# Shaping a minibinder against the copper chaperone PCu(A)C

This site on PCu(A)C, a copper chaperone from Alphaproteobacteria, mixes greasy and charged chemistry. Its strands display methionines and aromatic rings alongside arginines, and its loops add both hydrophobic and polar groups. A binder has to cover the nonpolar patches without leaving buried polar groups unpaired.

The target sequence: MMRTLALALFTLVSVAACSQPASVEVKDVWTRATIGEAKQAAVFMTLTSPAGDRLVRASTTVAERTDLMTMETKDGQMSMSYVDGIDVPANQTVSLDPSGLHVWLAGVERPLTAGETFPLELTFEKAGDVRVEVHVVAPTASPPHASMGM

The starting design, a helical minibinder of 83 residues: QSAFEQFQKIFQKLFKMLKSGELREFLKENGLTIEEFLLAMEKFERAMAKKLKDKKEKEELQMFYIMHLDKFLDEVQKALKNQ

The two are predicted to dock like this:
Amino acid sequence: MMRTLALALFTLVSVAACSQPASVEVKDVWTRATIGEAKQAAVFMTLTSPAGDRLVRASTTVAERTDLMTMETKDGQMSMSYVDGIDVPANQTVSLDPSGLHVWLAGVERPLTAGETFPLELTFEKAGDVRVEVHVVAPTASPPHASMGM
Amino acid sequence: QSAFEQFQKIFQKLFKMLKSGELREFLKENGLTIEEFLLAMEKFERAMAKKLKDKKEKEELQMFYIMHLDKFLDEVQKALKNQ
């Protein structure tokens, strides 16, 4: 009886430690409503991780293809490139915003309408899969972060 | 000049117009809402993309357009917030 109780206690502690939520916090996940016949969108967000982590994949049923991308300016010329992942250093807030890093959605066959939300799965190296809701904002509206979320 | 480079220059000029206030005046003089302007820009991007035969080049132009539009609208929001 005493050995069985001790084993159960150790098992419970181990399960709790392994089941702890990711060390990543994902805030202010948004995209702009699609305009006209556009079938692409960029998703933006804010990432923090107390211990540090790396975003390596994103997916959603809203798009046929999802990519991690960055935009850089070299010699007055803007270029975009795929990235294998987005580092989230322990002592930094990482912003995915219109000036740089983003989650690219291609093959968005249904229009994204202001006020709707849709799920996005984010895969982190340490935290694993994290499901978030993307908020669709009007093209000229303030981002959710600036307005204290939705 | 490639279509991609021409499009890049057009967007750089539009960003400059906003900072100078010329875009707002342009919309007023032409009786356009910002929404109607954004629709016209999407139509223009589609027309430019049609001139490209390569699917990869079309996708790159579409990415360039969306990201510049998003950056442009973000700068508009930040400018209004700082006033």

Every structure and outcome here comes from computation, and none from measurement.

## 1. Leu38 to Asp

Swapping Leu38 to Asp in helix 3 gives a large predicted loss. The leucine rests against target Ile35, whereas the aspartate variant cannot be placed reliably on the target. A carboxylate is probably too costly to strip of water beside that hydrocarbon side chain.

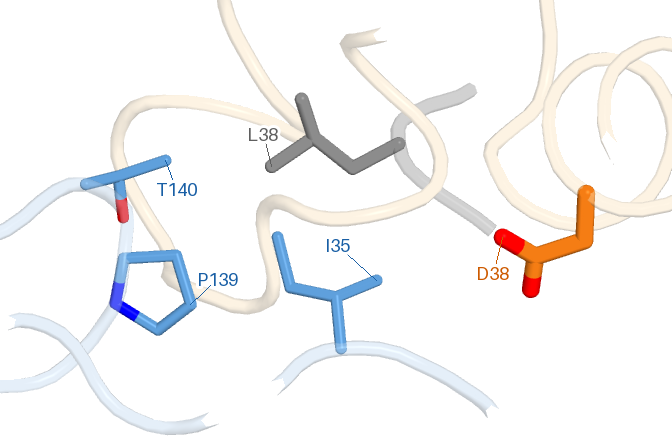
Leu38 to Asp, overlaid on the earlier pose, with the old side chain gray, the new one orange, and target Ile35, Pro139 and Thr140 blue. Each close-up shows one of several predicted models, with close polar atoms joined by dashes; the discussion ignores those that don't recur across predictions.

## 2. Glu42 to Thr

With Glu42 to Thr, a turn further along, predicted binding is stronger. Glutamate lies across target Ile35, Gly36 and Glu37, hydrogen bonding to the last one's backbone. Threonine touches only Ile35, and binder Arg46 loses its salt bridge to target Glu37. Removing an acid from beside another acid may outweigh those losses. This becomes the working design.

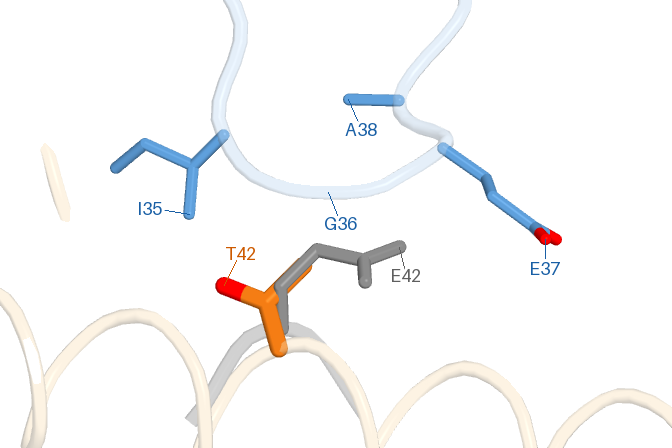
Glu42 to Thr beside target Ile35, Gly36 and Glu37.

## 3. Leu38 to Gln, Phe64 to Tyr, Lys71 to Arg

Combining Leu38 to Gln, Phe64 to Tyr and Lys71 to Arg makes predicted binding much weaker. The original residues meet the target's Ile35, Met80, and Met71 and Met78, respectively. No dependable arrangement emerges for the variant. A polar residue at binder position 38 is again suspect, but the swaps cannot be separated.

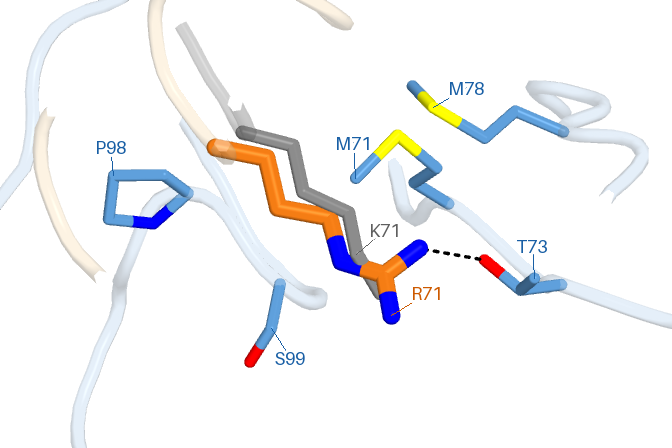
Lys71 to Arg with target Met71, Met78 and Pro98.

## 4. Leu73 to Ala, Asp74 to Ser

In helix 4, Leu73 to Ala with Asp74 to Ser brings a large predicted loss. Leucine sits against target Arg32 and Pro139, and aspartate against target Pro98. Alanine meets target Thr140 instead, and serine finds no lasting partner. The binder shifts, its Ile34 and Leu38 losing their contacts, so the larger pair may help seat it.

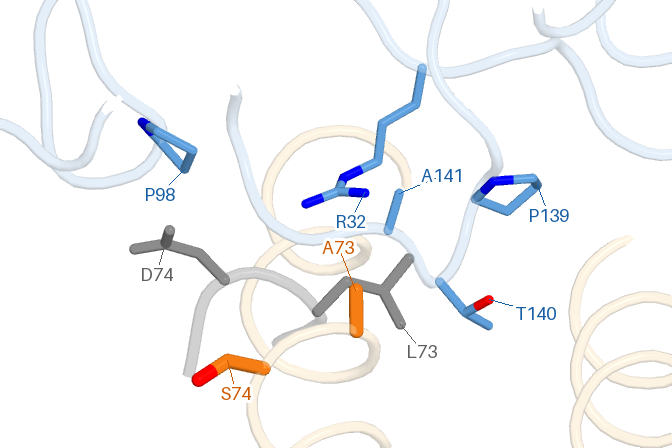
Leu73 to Ala and Asp74 to Ser near target Arg32, Pro98, Pro139 and Thr140.

## 5. Glu35 to Tyr

Changing Glu35 to Tyr in helix 3 leaves predicted binding far weaker. Glutamate only grazes target Thr140, and tyrosine only brushes target Ile35 and Gly36. Such marginal contacts do not explain the result.

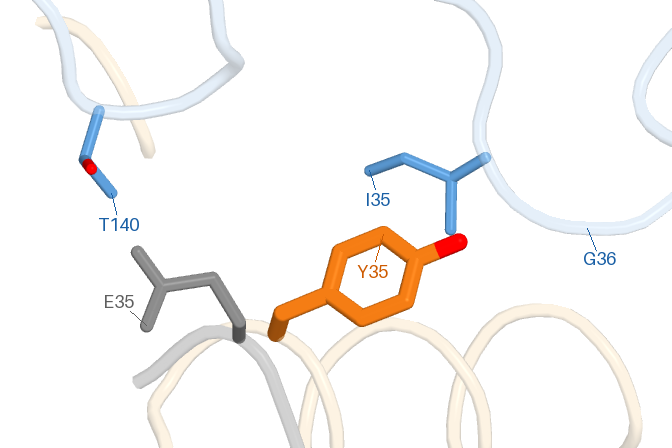
Glu35 to Tyr with target Ile35, Gly36 and Thr140.

## 6. Asp74 to Ser

On its own, Asp74 to Ser is a predicted loss. Serine trades contact with target Pro98 for a hydrogen bond to target Arg32, perhaps a poor substitute for a negative charge near that arginine. The loss is smaller than in design 4, suggesting that shortening binder Leu73 adds to the damage there.

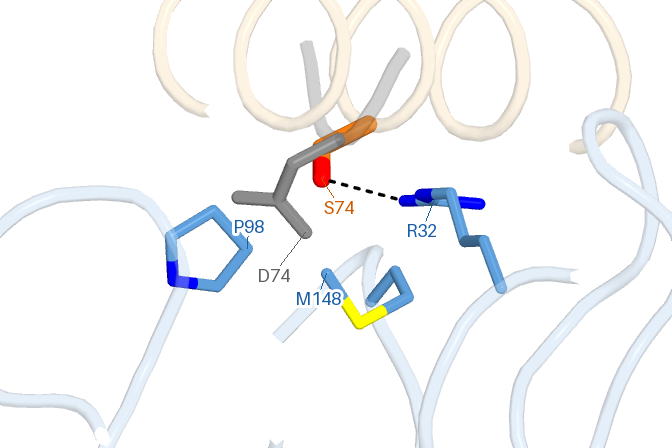
Asp74 to Ser with target Arg32 and Pro98.

## 7. Glu59 to Arg

Reversing a helix 4 charge with Glu59 to Arg weakens predicted binding. Glutamate makes a backbone hydrogen bond with target Gln40 and, in the starting design, a salt bridge with target Arg65. The new arginine sits close to Arg65, so repulsion is the likely cause.

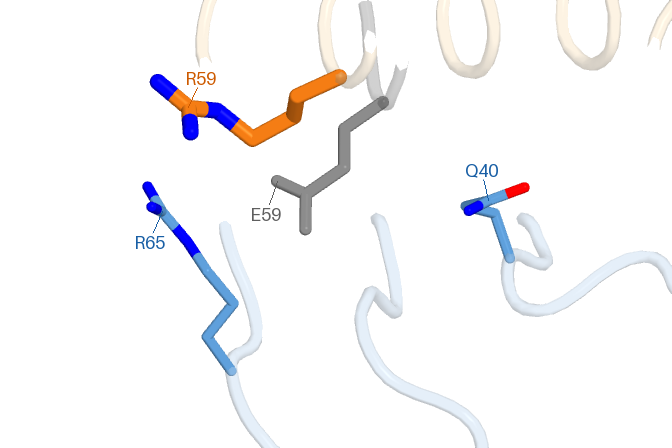
Glu59 to Arg near target Gln40 and Arg65.

## 8. Glu35 to Ala

Glu35 to Ala produces a large predicted loss. Both side chains scarcely reach target Thr140, though elsewhere binder Met67 exchanges target Trp104 for Pro98. With both a big and a small replacement faring badly, the charge may matter, but the contacts offer no clear explanation.

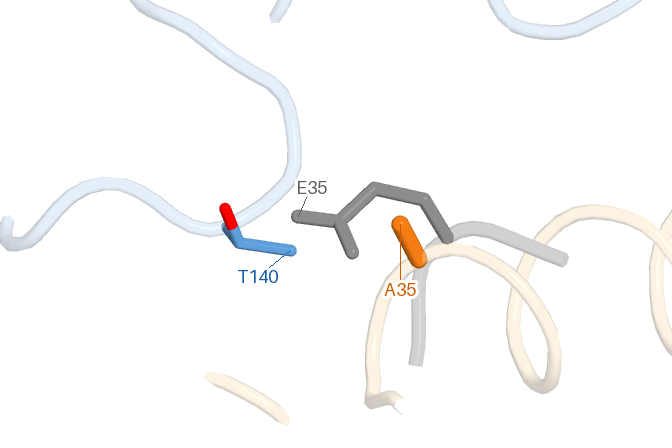
Glu35 to Ala beside target Thr140.

## 9. Gln62 to Arg, Met63 to Gln, Asp70 to Asn

Together, Gln62 to Arg, Met63 to Gln and Asp70 to Asn yield a predicted gain. Arg62 still touches target Gln40 but gives up glutamine's hydrogen bonds. Gln63 keeps target Met69 and Trp104, lets go of Met80 and hydrogen bonds to Tyr82.

Asn70 replaces a salt bridge to target Arg32 with hydrogen bonds, stays on target Phe44 and adds Pro98, while binder Asp74 takes over the bridge. That fuller pairing of the arginine may help, although no swap is isolated. All three enter the working design.

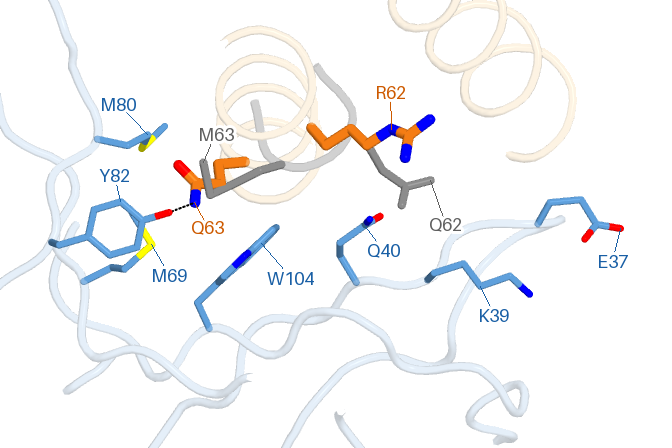
Met63 to Gln and Gln62 to Arg with target Gln40, Met69, Tyr82 and Trp104.

## 10. Ile34 to Asp, Arg62 to Tyr

After Ile34 to Asp and Arg62 to Tyr, predicted binding is much weaker. Aspartate adds hydrogen bonds to target Thr140, which isoleucine simply leans on, and tyrosine reaches target Ala38 as well as Gln40. However, binder Thr42 and Arg46 lose their loop contacts, and binder Asp74 its salt bridge. The new bonds apparently cannot make up the difference.

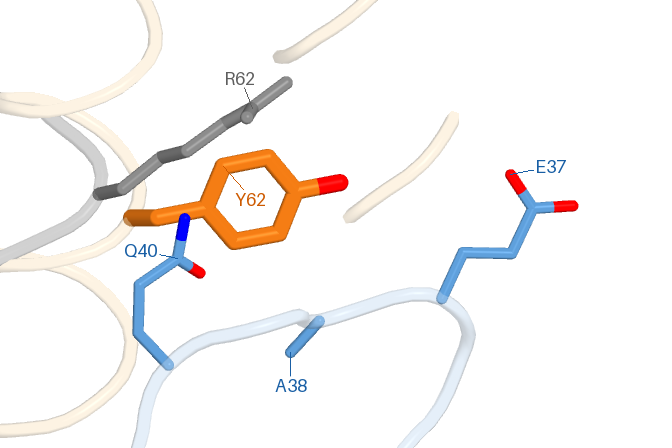
Arg62 to Tyr beside target Glu37, Ala38 and Gln40.

## 11. Arg62 to Lys, Phe64 to Leu, Leu73 to Tyr

The design carrying Arg62 to Lys, Phe64 to Leu and Leu73 to Tyr shows a large predicted loss. Lysine keeps target Gln40, Leu64 engages target Met78 and Met80, and tyrosine adds target Ile35 and Thr140 to its predecessor's partners. Binder Thr42 and Ile34 lose those last two residues, so the ring may be crowding out helix 3, though the other swaps could contribute.

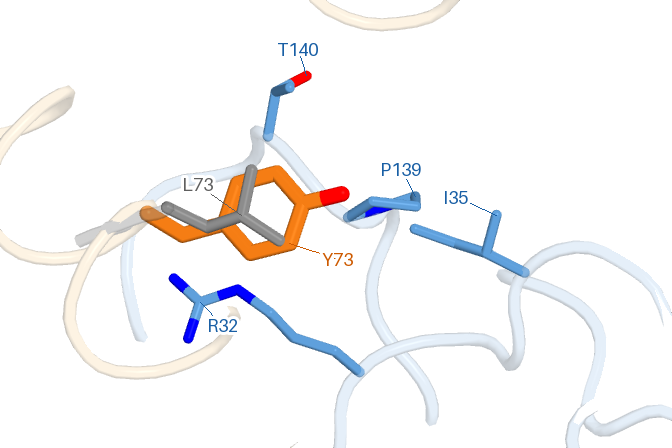
Leu73 to Tyr among target Arg32, Ile35, Pro139 and Thr140.

## 12. Leu38 to Met, Gln63 to Arg, Phe64 to Lys

Leu38 to Met, Gln63 to Arg and Phe64 to Lys sharply weaken predicted binding. Methionine retains target Ile35 and adds Pro139. Arginine preserves the bond to target Tyr82 but approaches target Arg65, while lysine lies on target Met80. Extra positive charge on this greasy, arginine-flanked patch is a plausible cause.

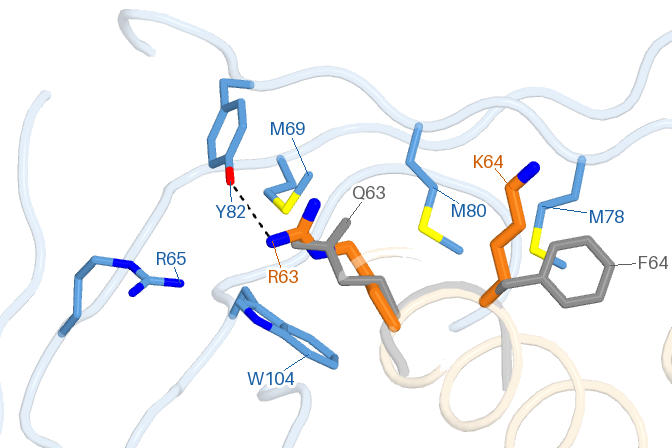
Gln63 to Arg and Phe64 to Lys with target Arg65, Met80, Tyr82 and Trp104.

## 13. Met67 to Asn

Swapping Met67 to Asn, midway along helix 4, causes a large predicted loss. Methionine spans target Phe44, Met71, Met80, Pro98 and His102. Asparagine keeps the two methionines and hydrogen bonds to the histidine but loses the other two partners. It is probably too short and polar to fill this space.

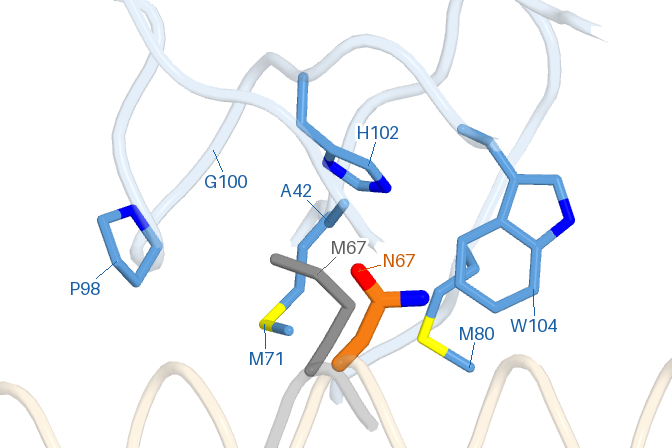
Met67 to Asn amid target Met71, Met80, Pro98 and His102.

## 14. Ile66 to Thr, Gln77 to Ala

Pairing Ile66 to Thr with Gln77 to Ala strengthens predicted binding. Threonine keeps isoleucine's contact with target Trp104 and adds a hydrogen bond to target Gln40, which seems to suit this half-polar spot. Alanine surrenders glutamine's hydrogen bond to target Ser142 and only skims that loop. Either swap could be responsible, and both join the working design.

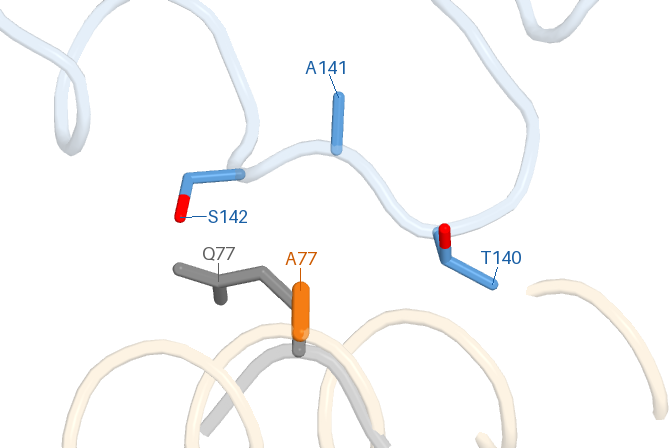
Gln77 to Ala beside target Thr140, Ala141 and Ser142.

## 15. Gln63 to Met

Reverting Gln63 to Met leaves predicted binding essentially unchanged. Methionine covers target Met69, Met80, Tyr82 and Trp104, its broader packing apparently balancing the lost hydrogen bond. This hints that the gain in design 9 owes more to the other two swaps. The working design keeps Gln63.

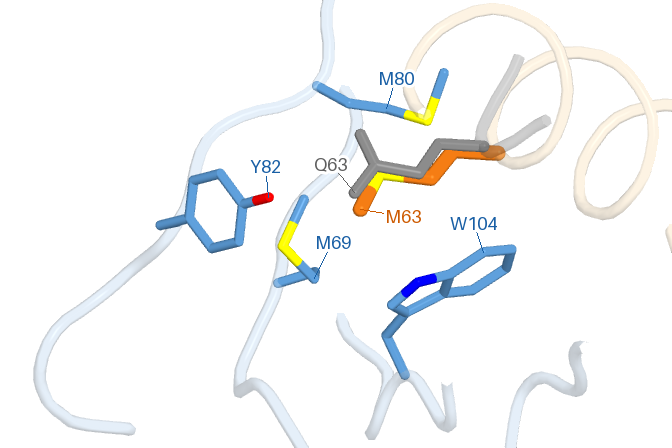
Gln63 to Met with target Met69, Met80, Tyr82 and Trp104.

## 16. Met67 to Gly, Lys71 to Ile

Met67 to Gly with Lys71 to Ile results in a large predicted loss. Glycine hardly reaches the surface that methionine covers, and may also loosen the helix. Isoleucine keeps target Met78 and Pro98 but exchanges Met71 for Ser99. Design 13 points toward the missing binder methionine, without clearing the isoleucine.

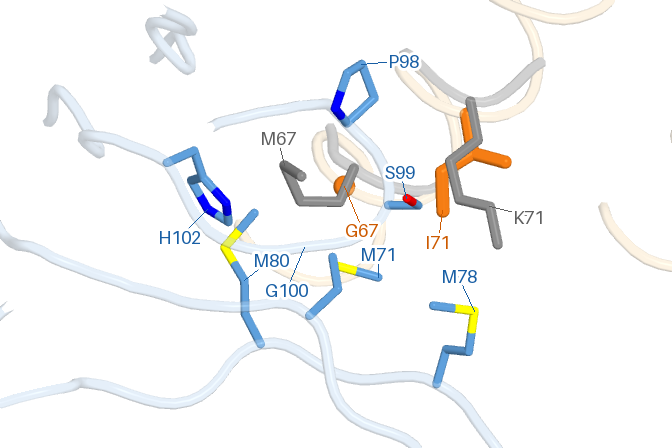
Met67 to Gly and Lys71 to Ile near target Met71, Met78, Met80 and Pro98.

## What this target wants from a binder

The best overall is design 14, with predicted binding much stronger than at the start and a confidently modelled interface. It carries Glu42 to Thr, Gln62 to Arg, Met63 to Gln, Ile66 to Thr, Asp70 to Asn and Gln77 to Ala.

Its sequence: QSAFEQFQKIFQKLFKMLKSGELREFLKENGLTIEEFLLAMTKFERAMAKKLKDKKEKEELRQFYTMHLNKFLDEVAKALKNQ

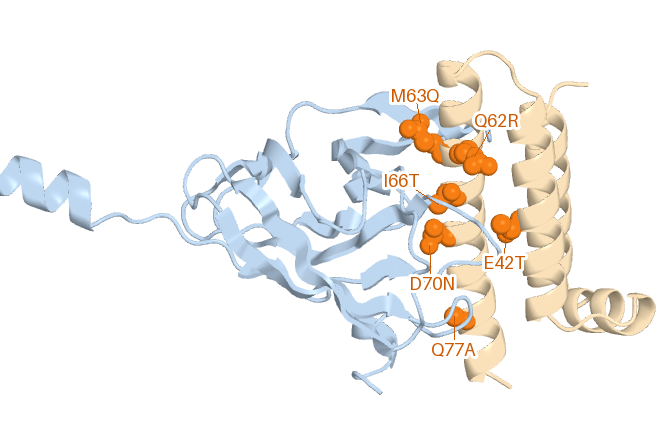
The final complex, with the target pale blue, the binder pale orange and side chains that differ from the start as orange spheres.

The predictions favor hydrophobic anchors on two helices. On helix 4, a long, flexible Met67 covers the patch around target Phe44 and Met80, and a medium-sized Leu73 appears to fit against target Arg32 and Pro139. On helix 3, Leu38 covers target Ile35, and Ile34 meets target Thr140.

Around these, the favored designs place acids at binder positions 59 and 74, facing target Arg65 and Arg32, and neutral polar residues at 42, 66 and 70. Binder position 63 accepts glutamine or methionine, and binder Glu35 is best retained, for reasons that remain unclear.

The predictions disfavor positive charge near target Arg65, an acid against target Ile35, and a short side chain at binder position 67. Added contacts are no guarantee of a predicted gain, particularly when helix 3 loses its hold on the target's loops.